A nanobody against a phage DUF7572 protein

The site on this DUF7572 domain-containing protein, from an unclassified Caudoviricetes virus, posed a problem of mixed chemistry. Aromatic and aliphatic side chains lay among charged groups on its strands and loops, so a binder had to cover nonpolar surface while finding partners for any polar atoms it took out of water.

Target sequence: MTIDIAPQARTKIATLVKRDLDGFRGEAHLYHVTDGVHEGYVVVSGVVAFDTGPETYIFPADEHGNVVSWGELAGSFKGDIDHERALRDAGFTISLGELRAA

Starting nanobody: QVKLEESGGGSVQAGGSLRLSCAASGHTEIRLFMGWFRQVPGKEREGVARISRIGGRTWYADSVRDRFTISQDNAKNTVYLQMNSLKLEDTAIYYCTLFILVYTGKYEFEYVWGQGTQVTVSS

All structures and effects described here came from a structure prediction model, not from measurement, and real binding may differ. Residues are numbered sequentially along each chain, not by an antibody scheme.

The starting nanobody made most of its contacts through CDR3, with others from CDR1, CDR2 and the framework. It served as the first reference, meaning the best design so far, on which each round's replacements were made and against which they were judged.

Round 1 changed F to K at position 109 in CDR3, where the phenylalanine lay against the target's strand residues S45, V47, Y57 and F59. Predicted binding was reduced. The variant could not be placed reliably, so its contacts were unknown, but a charged amine probably suited this largely nonpolar patch poorly.

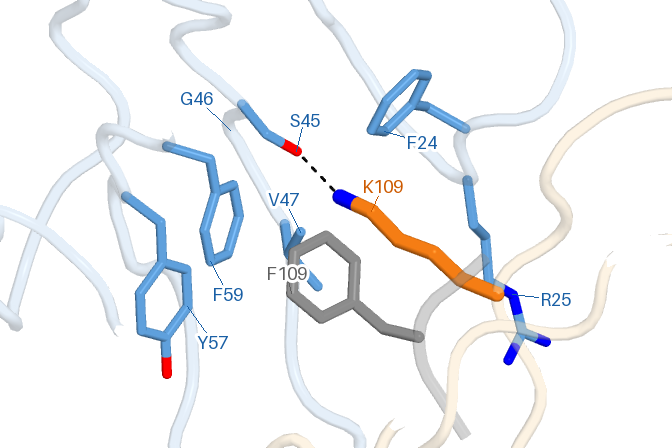
F to K at position 109 near target V47, Y57 and F59, with the old side chain gray, the new one orange and target residues blue. Here and below, any dashes link polar atoms that lie close in one sampled model; the description keeps to bonds found in a majority of the models.

Round 2 tried F to L at position 99, a CDR3 residue that only grazed target V47 and Y57. The variant was predicted to bind worse. No dependable arrangement emerged; perhaps the ring filled space or supported the loop in a way that branched leucine could not.

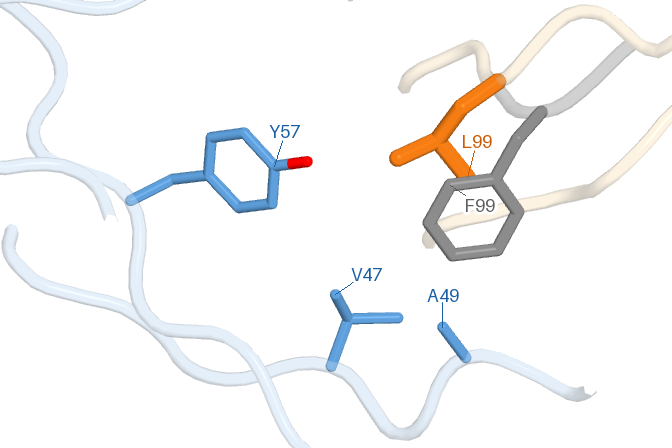
F to L at position 99, beside target V47, A49 and Y57.

In round 3 the same lightly touching ring was exchanged, F to H at position 99. This reduced predicted binding and left the geometry uncertain. Histidine is aromatic but smaller and more polar, which suggested that a flat ring alone was not enough.

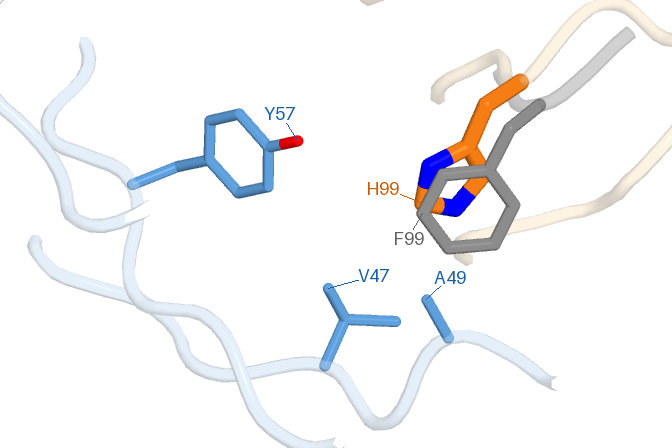
F to H at position 99, with target V47, A49 and Y57.

Round 4 removed that side chain from beside target V47 and Y57, with F to G at position 99. Predicted binding was again reduced, with no trustworthy model of the complex. Together, the replacements here implied that phenylalanine's bulk and hydrophobicity mattered more than its light contacts indicated.

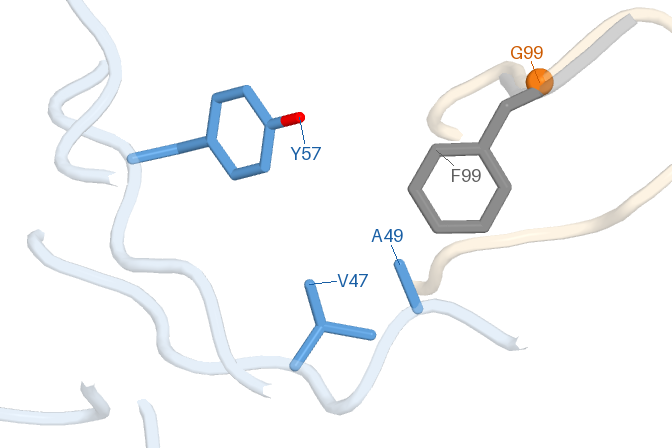
F to G at position 99, overlaid on the reference pose near target V47, A49 and Y57.

Round 5 made L to R at position 101 in CDR3, where leucine rested on target F59. The nanobody was predicted to bind worse. Arginine's contacts could not be established, although a long, charged side chain was plausibly a poor substitute for a compact hydrophobic one.

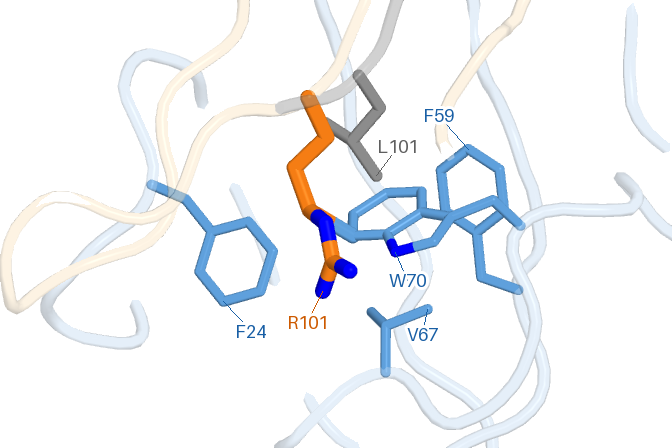
L to R at position 101, among target F24, F59, V67 and W70.

Round 6 introduced Y to V at position 107. This CDR3 tyrosine formed main-chain hydrogen bonds with the backbone of target G23 and R25, nestled against F24, N66 and V67, and hydrogen bonded to the V67 backbone. Predicted binding was reduced, and the pose was unresolved. Valine retains the main-chain groups, so the likely cost was the ring's packing and polar tip.

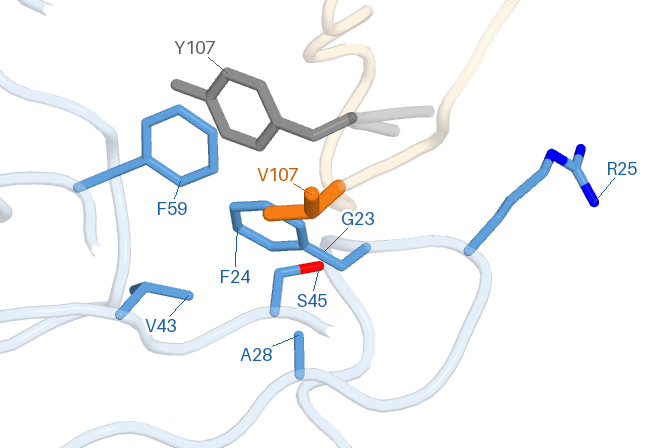
Y to V at position 107, overlaid on the reference pose near target G23, F24 and R25.

Round 7 tested Y to R at position 107, replacing the same bridge between the target's F24 and V67 loops. This variant too was predicted to bind worse and had no reliable placement. Arginine has reach and hydrogen bond donors, but presumably could not reproduce the fit of a rigid, neutral ring.

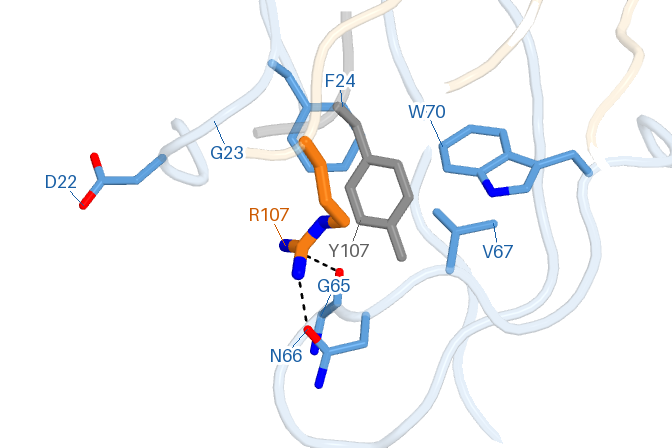
Y to R at position 107, near target F24, N66 and V67.

Round 8 combined Y to E at position 103 with Y to E at position 111, both in CDR3. The former tyrosine had no consistent target contact, while the latter leaned on target A49 and F50. The pair reduced predicted binding, and no clear interface emerged. A glutamate at 111 might have lost packing and repelled target D51, but the replacements were not tested separately.

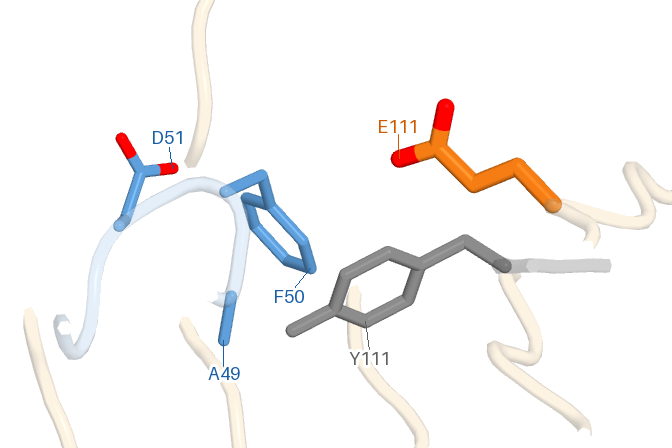
Y to E at position 111, beside target A49, F50 and D51.

Round 9 made Y to E at position 107, whose ring lay against target F24, N66 and V67. Predicted binding was reduced. The complex was too uncertain to interpret, but a carboxylate would probably be costly to bury there and could not donate a hydrogen bond as tyrosine can.

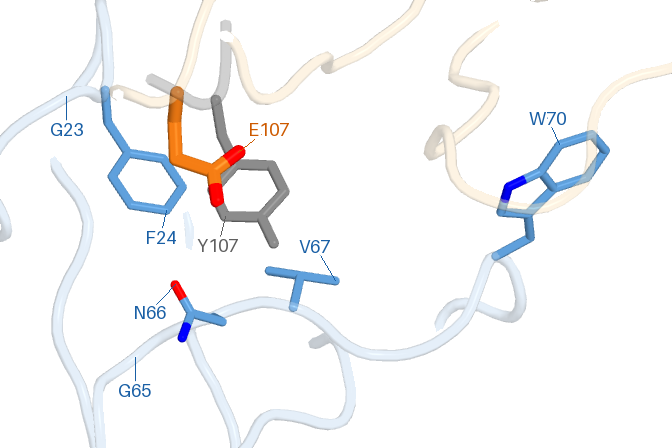
Y to E at position 107, with target G23, F24, N66 and V67.

In round 10 the replacement was F to W at position 109, on the target's S45, V47, Y57 and F59 patch. The result was a design predicted to bind worse, with no settled pose. Since both lysine and a larger aromatic had lost ground, this position seemed to select for shape as well as hydrophobicity.

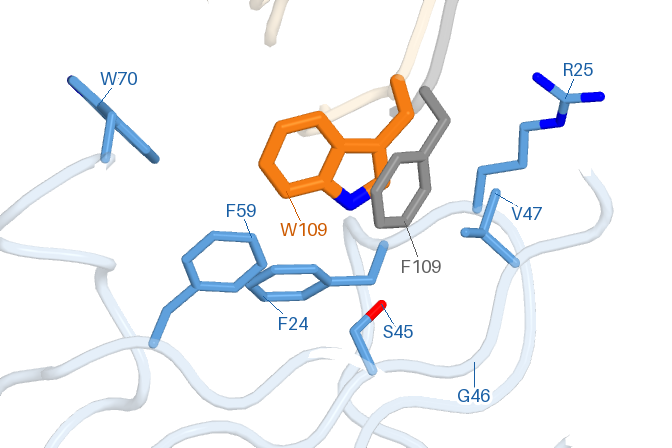
F to W at position 109, near target S45, V47 and F59.

Round 11 changed L to W at position 32 in CDR1, where leucine had no persistent contact with the target. Predicted binding was reduced. The variant could not be positioned with confidence, and the contacts offered no explanation, though the bulky indole may have crowded its surroundings.

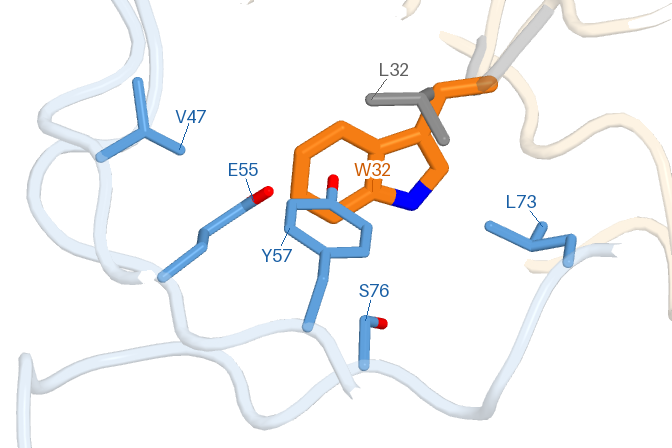
L to W at position 32, overlaid on the reference pose near target V47, Y57 and L73.

Round 12 put a charge at that apparently unengaged spot, L to E at position 32. It was also predicted to bind worse, again without interpretable contacts. Taken with tryptophan, this hinted at a preference for a moderately sized nonpolar residue.

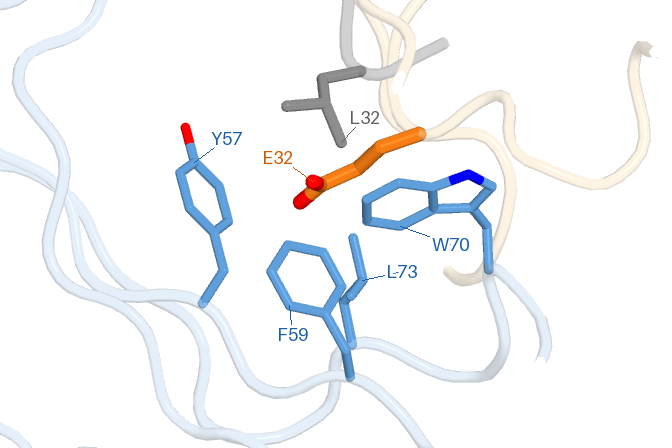
L to E at position 32, with target Y57, F59, W70 and L73.

Round 13 made E to D at position 29, a CDR1 residue that just brushed target W70. Predicted binding was improved, and this design became the reference. Aspartate touched W70 just as lightly, so the contacts did not account for the gain; the shorter side chain may have suited the loop's conformation.

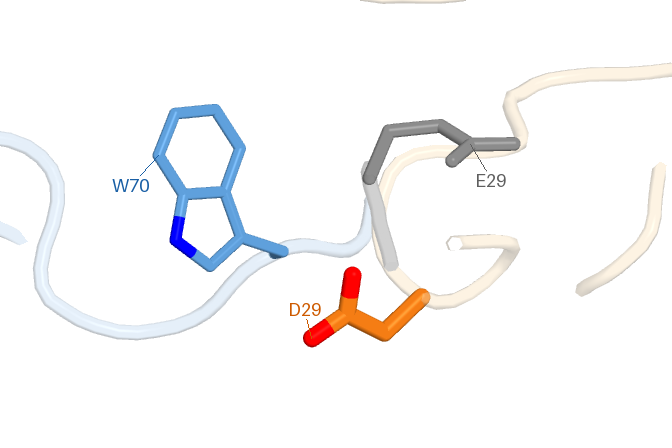
E to D at position 29 beside target W70, with the earlier binder overlaid on the new pose.

Round 14 removed a hydroxyl, Y to F at position 107. In the new reference, the tyrosine kept its earlier interactions and also touched target W70. The variant was predicted to bind worse, and its placement was doubtful. The hydroxyl probably supplied the hydrogen bond to the target's V67 backbone, and a need for ring and hydroxyl together would fit the valine, arginine and glutamate results too.

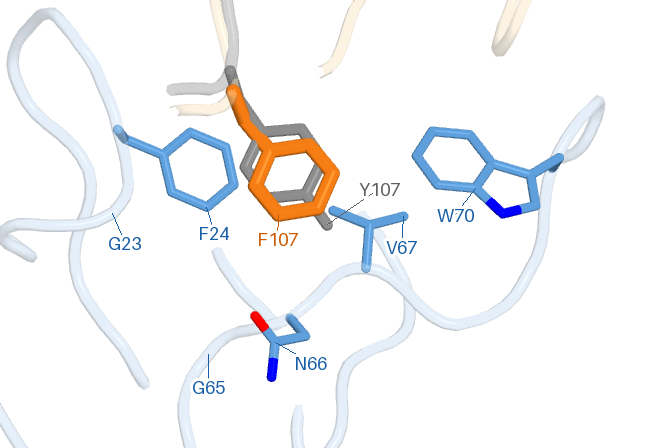
Y to F at position 107, near target F24, N66, V67 and W70.

Round 15 paired I to A at position 54 in CDR2 with L to F at position 101. The isoleucine had rested against target E72, and the leucine against target F59 and W70. Predicted binding was greatly reduced, and no credible pose remained. Lost packing at 54, crowding at 101 or both could have been responsible.

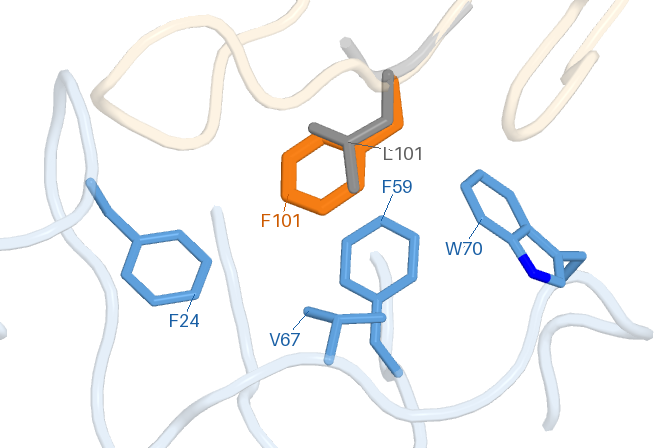
L to F at position 101, among target F24, F59, V67 and W70.

Round 16 brought together F to S at position 33 in CDR1 and K to L at position 106 in CDR3. The phenylalanine had skimmed target D51, E55 and Y57, while the lysine had touched target G23 and hydrogen bonded to the D22 backbone. Predicted binding was greatly improved, and both replacements joined D29 in the reference. The serine made no steady target contact, and the leucine lay against target G23 and R25. Elsewhere, binder R50 and W59 gained packing against target D51, with which R50 also formed a salt bridge. Removing the ring may have let CDR2 settle closer, and leucine may have relieved repulsion between lysine and target R25, but neither could be credited alone.

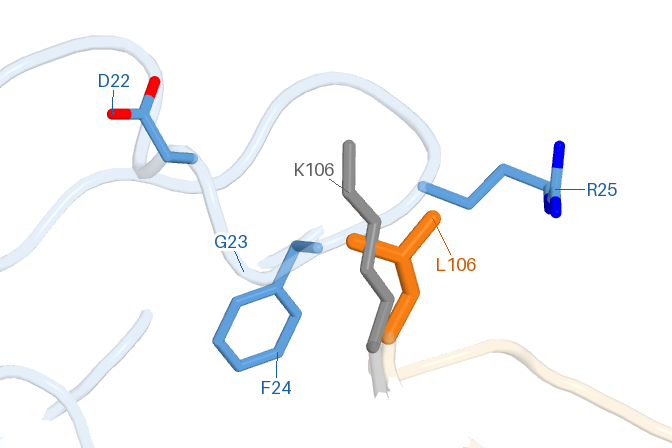
K to L at position 106, beside target D22, G23, F24 and R25.

Round 17 changed R to I at position 31, a CDR1 residue without a stable target contact. The design was predicted to bind better and became the reference. Isoleucine made no steady contact either, but binder Y111 gained a hydrogen bond to the backbone of target D51. The benefit was presumably indirect, through loop shape or charge.

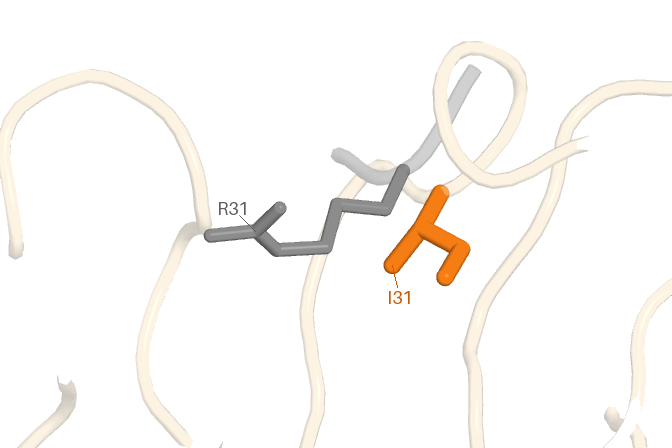
R to I at position 31, with no target residue close enough to be drawn.

Round 18 combined L to G at position 32 with R to K at position 50 in CDR2. By now the leucine lay on target Y57 and F59, while the arginine contacted target D51 and T52 and formed a salt bridge with D51. The variant was predicted to bind far worse, so the reference stood. Glycine only grazed target Y57 and L73, whereas lysine formed salt bridges with target D51 and E55 and a hydrogen bond to T52. Binder D29 gained packing on target W70, and binder I31 on target F59 and W70, but binder W59 and Y111 lost theirs on target D51. The new interactions apparently could not offset lost packing or a more flexible CDR1, although each replacement's share was unknown.

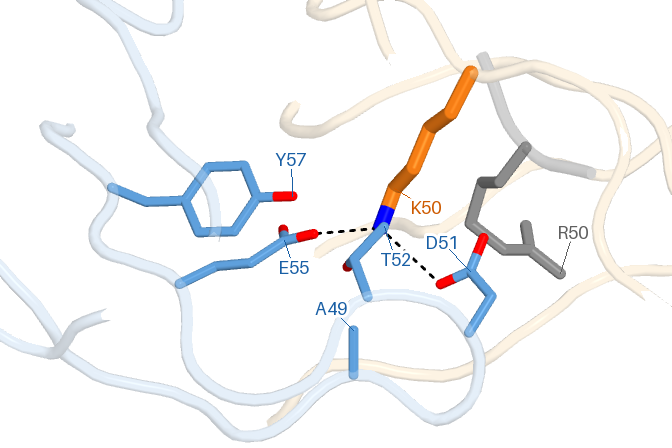
R to K at position 50, near target D51, T52 and E55.

The best design overall came from round 17. It carried E to D at position 29, R to I at position 31, F to S at position 33 and K to L at position 106. Its interface was modelled with confidence, and it was predicted to bind far better than the starting nanobody.

Final sequence: QVKLEESGGGSVQAGGSLRLSCAASGHTDIILSMGWFRQVPGKEREGVARISRIGGRTWYADSVRDRFTISQDNAKNTVYLQMNSLKLEDTAIYYCTLFILVYTGLYEFEYVWGQGTQVTVSS

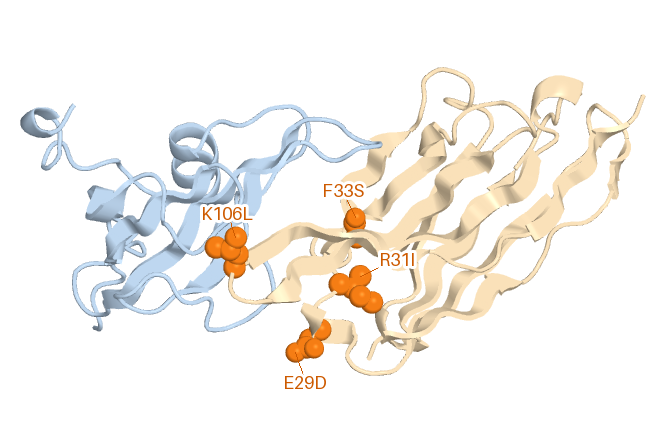
The final complex, with the target pale blue, the binder pale orange and side chains that differ from the start as orange spheres.

For this target, the predictions favored a hydrophobic CDR3 core of closely matched shapes. Binder F99, L101 and F109 together covered the target's strand residues V47, Y57 and F59, joined by a medium-sized aliphatic residue, L32, from CDR1. Position 107 called for tyrosine, whose backbone paired with target G23 and R25 while its side chain reached the V67 loop. Beside it, the favored design set neutral L106 and acidic E108 against target R25.

Around target F50 and D51, the favored arrangement was aromatic packing from binder F37, W59 and Y111, with hydrogen bonds from Y111 and a salt bridge from binder R50. Binder I54 and R57 met target E72, and binder I30 rested on target W70. Predicted gains came with changes around this core, including a small polar residue at 33, in company with L106, and an uncharged one at 31. The predictions argued against putting charge into the hydrophobic core, shrinking or enlarging its side chains, or removing the hydroxyl of binder Y107.